# Substitutions in a nanobody against a PD(D/E)XK endonuclease domain

The target was a PD(D/E)XK endonuclease domain-containing protein from Bacillaceae, possibly a single domain of it. The site comprised helical, strand and loop residues.

Target sequence: MNRYNQFDAVKKVCEILKDCGFEVARVSNPNAESDITITFNDKKANVLVRHLEKDHAYKNSPRTYKIYKVEAFDTYEERNNGLKSIDFVIGYNFNDDCFACIPINEYKDKRSTVIHEKEDTRHEYYNSFIALEEFI

Starting nanobody: EVQLVESGGGLVQTGDSLRLSCAASGSTDSISITAWFRQAPGKQRELVARVFSTGKTSYADFAKVRFTISRDTAKQTVYLQMSSLRPEDTAVYYCAVFSRRGSYWGQGTQVTVSS

Modelled complex:
């Protein structure tokens, strides 16, 4: 169960983006598939906002780092539509106050993506707008 | 927790060059973007240039040709090289850093370009 609604997550992600110097607007069109647009020098990125969900710890886990996932799409059809119209998925976790900014191409053959706090190959999008910075 | 010190401003003539410096100290490891802004009298503050954490740079249209932003990570310093200065470049130039922890601004350095 989500203790914060979708509106709160979108609002928080907008605040983070604005604090980091991006120009953002919420999408109010009910037919649009994105939650946010980011604009820079006439380039536009369409963004879905989701929860960054912490994975359950292994029952006796010695790991000192956190693992998250972002379930971007509920169905295969939603993913296929998202691949056509979305540039990034941003997941936010209110409990840990952290995010991931994930290029849509990471979803071309899956509906969710795993993100690590640890600096390994799954860390690239953790608490970083590097992919967005390269796009715009 | 980030402190910024701008330097390099001054009075120059049309056509001159100046290099502005922005030295950062404190908790600089979470900085996403470092940028230069300027504010001329009676005008709103406007972006001049920024450098992303990746090293990628971007410029306002008016700055693309005449200004260059660069970063010296060893000195934690960001520069704005301004060339072919014009009277309309007269402004207070501000260094700013942006992070998820907030934004931090220097006090500004005056650049005045006489004809």
């Amino acid at each position: 169960m989500n203790r914060y609604n979708q509106f709160d997550a979108v609002k928080k992600v907008c605040e983070i983006l604005k604090d980091c110097g991006f120009e953002v607007a919420r999408v109010s069109n009910p037919n649009a598939e994105s939650d946010i647009t980011i604009t820079f020098n006439d380039k536009k990125a369409n963004v879905l906002v989701r929860h960054l969900e912490k994975d359950h710890a292994y029952k006796n886990s010695p790991r000192t780092y956190k693992i998250y996932k972002v379930e971007a799409f509920d169905t295969y059809e939603e993913r296929n539509n998202g691949l056509k119209s979305i540039d990034f998925v941003i997941g936010y976790n209110f409990n840990d106050d952290c995010f991931a900014c994930i290029p849509i191409n990471e979803y071309k053959d899956k509906r969710s993506t795993v993100i690590h706090e640890k600096e390994d190959t799954r860390h690239e999008y953790y608490n970083s707008f590097i992919a967005l910075e390269e796009f715009i | 927790e980030v402190q910024l010190v701008e330097s390099g401003g001054g009075l120059v003539q049309t056509g001159d060059s100046l290099r502005l410096s922005c030295a950062a100290s404190g908790s600089t490891d979470s900085i996403s973007i470092t940028a230069w802004f300027r504010q001329a009298p009676g005008k709103q503050r406007e972006l001049v240039a920024r450098v992303f954490s990746t090293g990628k740079t971007s410029y306002a249209d008016f700055a693309k040709v005449r200004f260059t932003i660069s970063r010296d990570t060893a000195k934690q310093t960001v520069y704005l090289q301004m060339s072919s200065l014009r009277p309309e470049d007269t402004a207070v130039y501000y260094c700013a850093v942006f992070s998820r922890r907030g934004s931090y601004w220097g006090q500004g350095t005056q650049v005045t370009v006489s004809s």

All structures and binding effects described here were predicted by computation, and none was measured. Each mutant was made from and compared with the template, the best design up to that point. Substitutions refer to the binder, and numbering is sequential along each chain, not by an antibody scheme.

## The CDR2 and CDR3 loops

S58N/Y59F/S99T, compared with the starting template, produced about the same predicted binding. Neither design could be placed reliably on the target, so no contacts could be assigned to these conservative CDR2 and CDR3 changes. The template was kept.

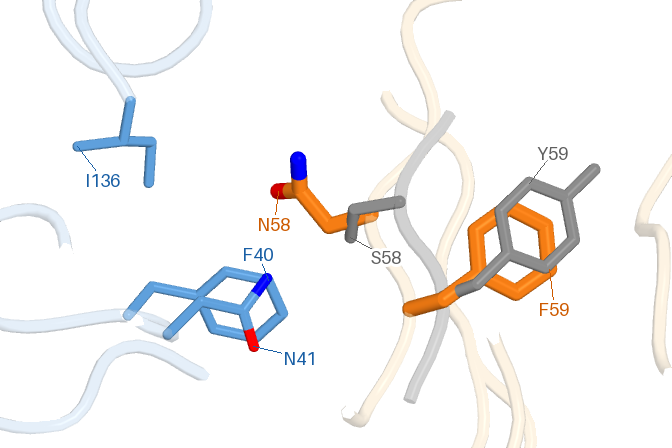
S58N and Y59F with target Phe40, Asn41 and Ile136, showing old side chains in gray, new ones in orange and target residues in blue. Here and below, any dashes link polar atoms that lie close in one sampled model; some don't hold up in repeat predictions, and the text doesn't count them.

In the K56Y mutant, predicted binding was weaker than in the template. An aromatic ring replaced a flexible, positive CDR2 side chain, but without a reliable pose the loss had no structural explanation.

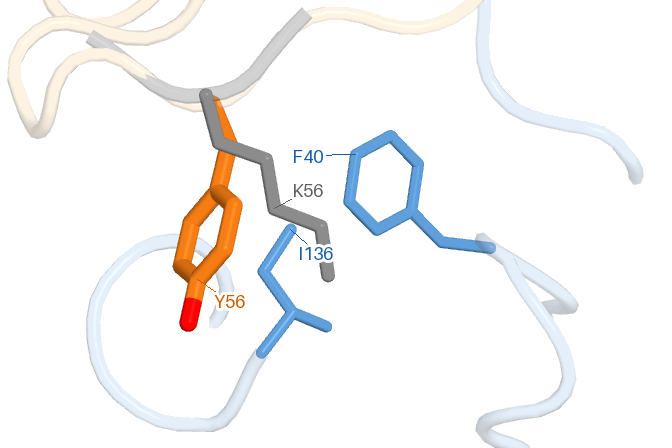
K56Y with target Phe40 and Ile136.

With S32R/S53A/K56F present, the binder's hold was predicted to loosen. Both CDR1 and CDR2 changed and the pose stayed uncertain, so no single substitution could be blamed.

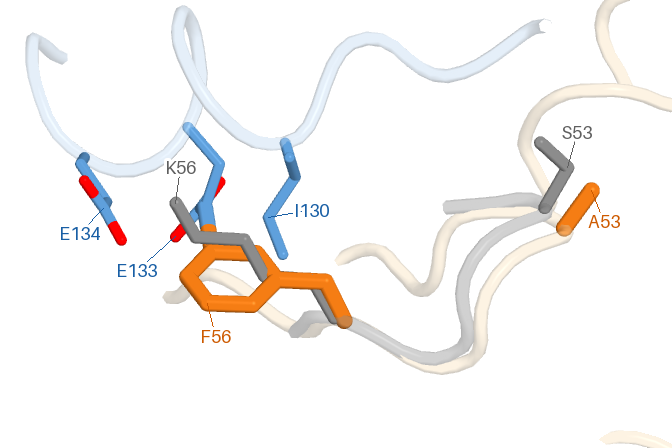
K56F and S53A with target Ile130, Glu133 and Glu134.

F52A/K56I/F98Y produced looser predicted binding than the template. It removed a ring and a charge from CDR2 and added a hydroxyl to CDR3, again without interpretable contacts.

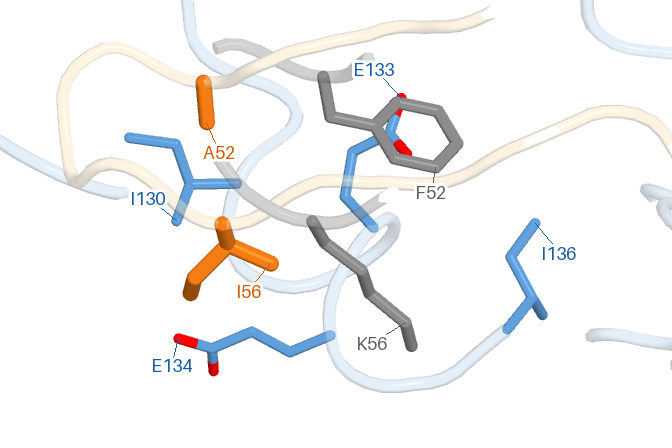
K56I and F52A with target Ile130, Glu133, Glu134 and Ile136.

In the S58D/S99T/R101F mutant, predicted binding was stronger, and a well-defined pose emerged. Asp58 lay against target Phe40, Thr99 formed a main-chain hydrogen bond with target Asp19, and Phe101 only grazed target Asp19 and Asp97. The substitutions could not be credited separately, although S99T had not sufficed in its earlier combination. This mutant became the template.

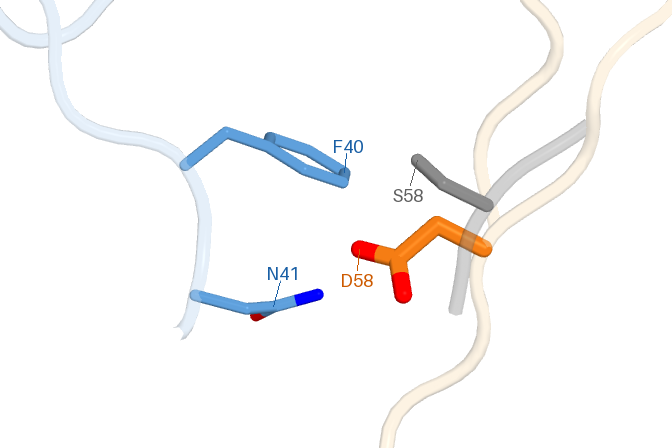
S58D with target Phe40 and Asn41.

## The surface around target Cys20 and Glu133

With S32N/S53N/K56S present, the hold was predicted to loosen greatly, and the pose became uncertain. In the template, Ser32 had hydrogen-bonded to the target's Cys20 backbone and Glu133, Ser53 to Glu133, and Lys56 to the Ile136 backbone. The new residues were also polar, but their different lengths may not have suited these bonds. The template stood.

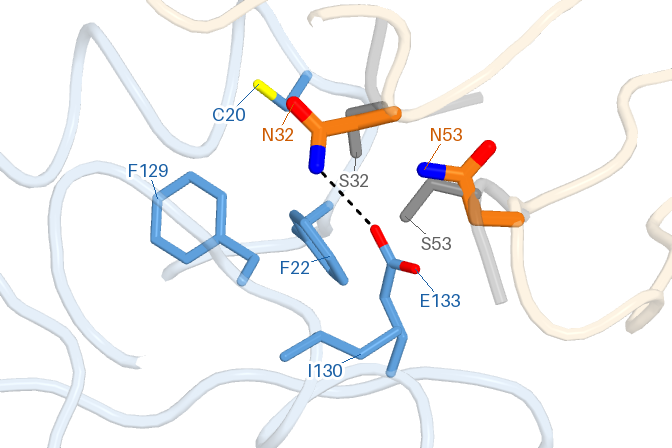
S32N and S53N with target Cys20, Phe22, Phe129, Ile130 and Glu133.

I33Q alone produced tighter predicted binding and was carried forward. Ile33 in CDR1 had simply rested on target Gly21. Gln33 kept that contact and added hydrogen bonds to the backbone of Cys20 and Gly21, while binder Arg50 gained one to the Gly21 backbone. The amide probably helped by pairing with main-chain groups that a hydrocarbon side chain could not satisfy.

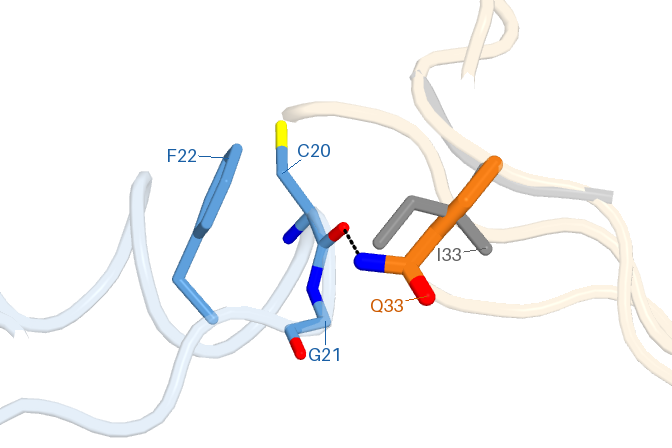
I33Q with target Cys20, Gly21 and Phe22.

In the S32Q/S53Y mutant, predicted binding was stronger again, and both substitutions joined the template. Gln32 packed against target Cys20 as Ser32 had. Tyr53 exchanged the serine's hydrogen bonds to target Glu133 for packing against Ile130, and binder Lys56 lost a bond to the Glu133 backbone. Covering a hydrophobic side chain may have outweighed these losses, though neither substitution was tested alone.

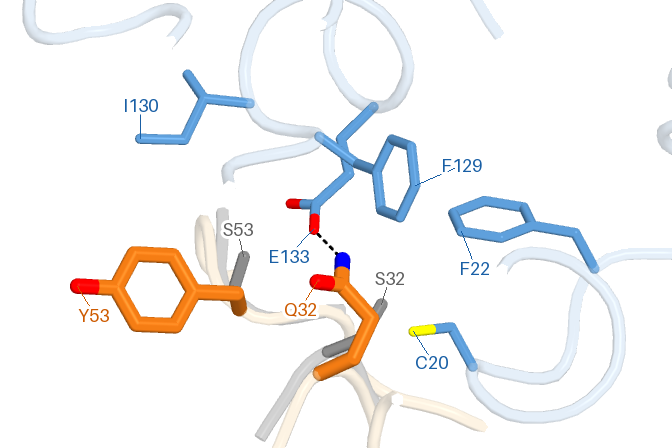
S32Q and S53Y with target Cys20, Phe22, Phe129, Ile130 and Glu133.

## Contacts around target Phe40 and Asp97

With F52N/T54Y/R100K present, the hold was predicted to loosen sharply, and the template was kept. Phe52 had packed against target Phe22, Phe40 and Glu133, Thr54 had hydrogen-bonded to Glu133, and Arg100 had formed a salt bridge with Asp97. In the mutant's altered pose, Asn52 and Tyr54 lay by target His123. Lys100 still bonded to the Asp97 backbone but lacked the salt bridge, despite its positive charge.

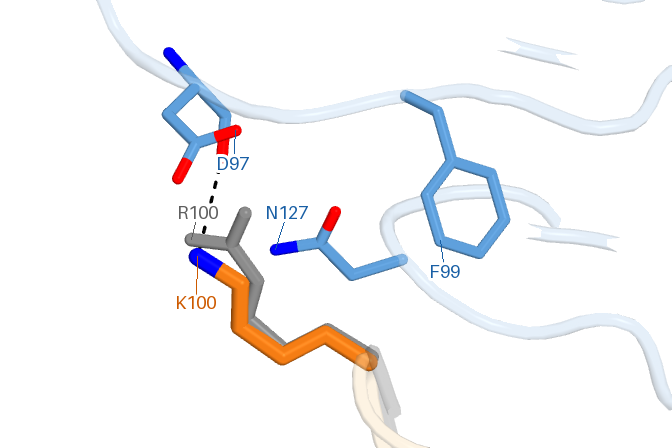
R100K with target Asp97, Phe99 and Asn127.

K56E/D58E/F98N produced far looser predicted binding than the template, with no dependable pose. Lys56 had lain against target Phe40 and Ile136, Asp58 had hydrogen-bonded to Asn41, and Phe98 had covered Cys20 and Gly21. Charge reversal near Ile136, the last residue of the target sequence, may have contributed, as may the loss of the ring.

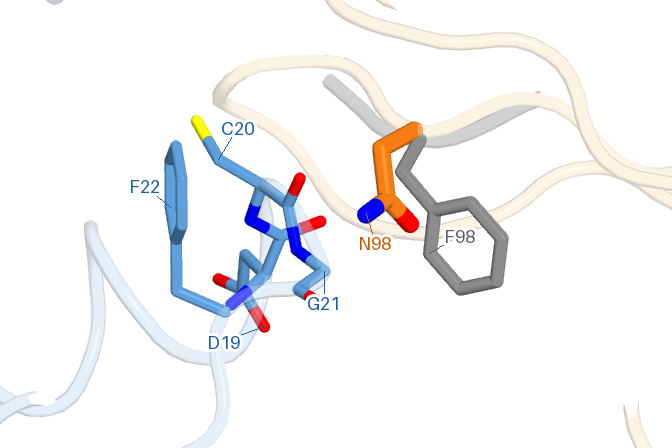
F98N with target Asp19, Cys20, Gly21 and Phe22.

In the R50L/Y53N/K56F mutant, predicted binding was much weaker and the pose was unresolved. Arg50 and Lys56 had both packed against target Phe40, and Tyr53 against Ile130. The mutant gave up two long, positive side chains and the tyrosine ring, and its new hydrophobic residues evidently did not compensate.

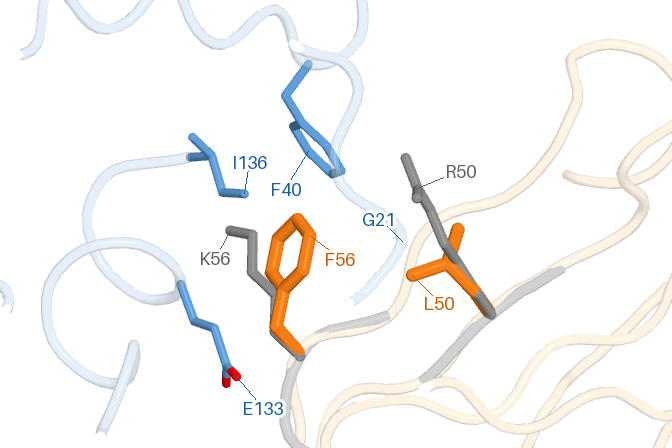
K56F and R50L with target Gly21, Phe40, Glu133 and Ile136.

With R50H/F98Y/G102S present, the hold was predicted to loosen greatly, leaving no trustworthy pose. Histidine shortened the side chain that had reached target Phe40, tyrosine added a hydroxyl to the ring on Cys20 and Gly21, and serine replaced a glycine that had just brushed Asp19. Crowding was possible but unproven.

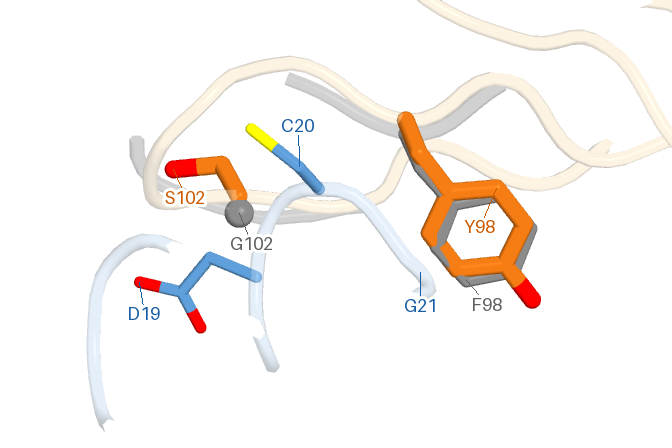
F98Y and G102S with target Asp19, Cys20 and Gly21.

D58E/F98L produced much looser predicted binding than the template, in a different pose. Glu58 made no lasting contact where Asp58 had engaged target Phe40 and Asn41, and Leu98 lay on Asp19 instead of Cys20 and Gly21. Preserving charge and hydrophobicity was not enough, which suggested that length or shape mattered at one or both positions.

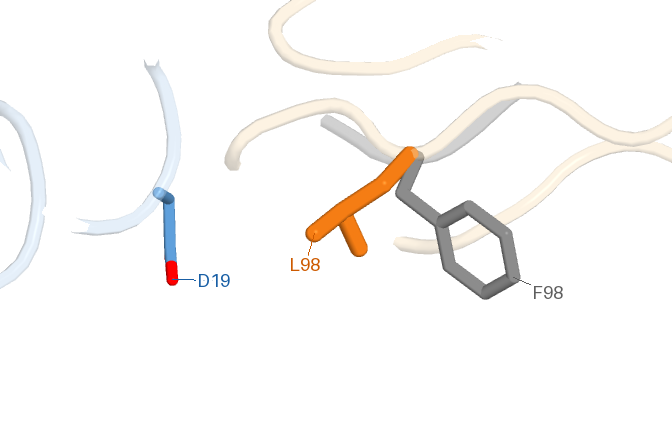
F98L with target Asp19.

In the T54A/K56S/F98I mutant, predicted binding was far weaker and the binder shifted. Ala54, lacking the hydroxyl suited to target Glu133, moved to Cys20, Gly21 and Phe22. Ser56 lost the Ile136 bond and only skimmed Gly21 and Phe40, while Ile98 made no persistent contact. The template was retained.

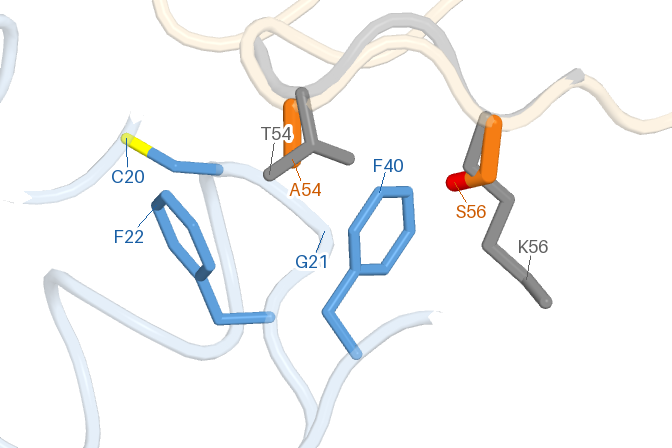
T54A and K56S with target Cys20, Gly21, Phe22 and Phe40.

With Q32L/F52R present, the hold was predicted to loosen sharply, and the pose became uncertain. Gln32 had rested on target Cys20, and Phe52 on Phe22, Phe40 and Glu133. Placing a charge in that largely aromatic patch was a plausible cause, though Q32L may have contributed.

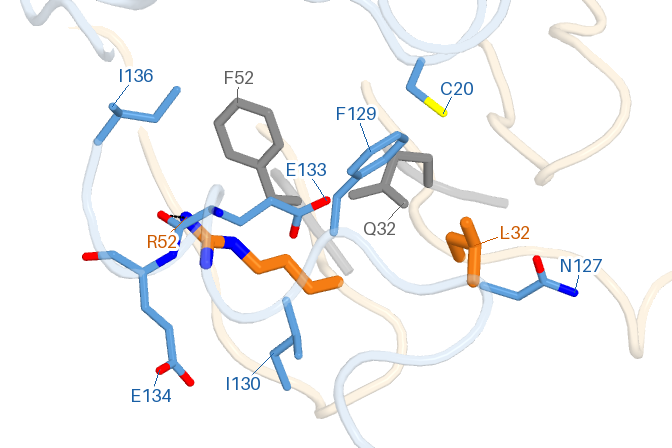
F52R and Q32L with target residues including Cys20, Phe129, Ile130, Glu133 and Ile136.

## What the predictions favored

The best design carried S32Q/I33Q/S53Y/S58D/S99T/R101F. It had a well-defined modelled interface and was predicted to bind far better than the starting nanobody.

Final nanobody: EVQLVESGGGLVQTGDSLRLSCAASGSTDSIQQTAWFRQAPGKQRELVARVFYTGKTDYADFAKVRFTISRDTAKQTVYLQMSSLRPEDTAVYYCAVFTRFGSYWGQGTQVTVSS

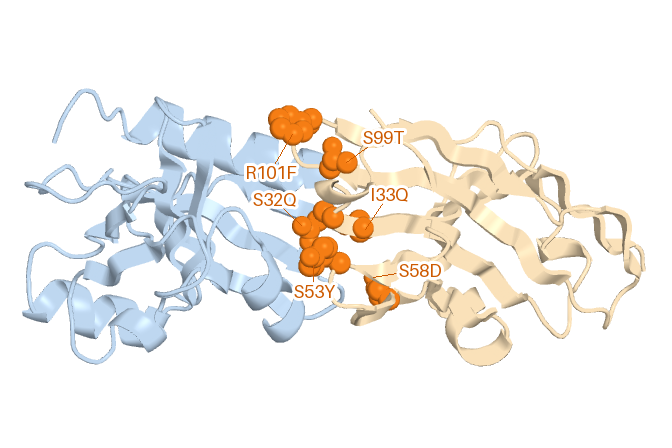
The final complex, with the target in pale blue, the binder in pale orange and side chains differing from the start as orange spheres.

The predictions favored aromatic packing bordered by hydrogen bonds. Binder Phe52 sat on target Phe22 and Phe40, Tyr53 on Ile130, and Phe98 on Cys20 and Gly21. Gln33, the only gain isolated by a single substitution, supplied an amide for the Cys20 and Gly21 backbone, with Gln32 packed alongside. A small hydroxyl side chain at binder position 54 suited target Glu133, and a short acid at 58 suited Asn41. Long, basic side chains served at 50 against Phe40, at 56 against Phe40 and Ile136, and at 100, where arginine paired with Asp97 and packed against Ile16 and Phe99.

The predictions disfavored replacing binder Lys56, Phe52 or Phe98, lengthening Asp58, placing asparagine at 53, and altering Arg50, Thr54 or Arg100. Apart from K56Y, these changes were tested only in combinations, so their individual costs remained uncertain.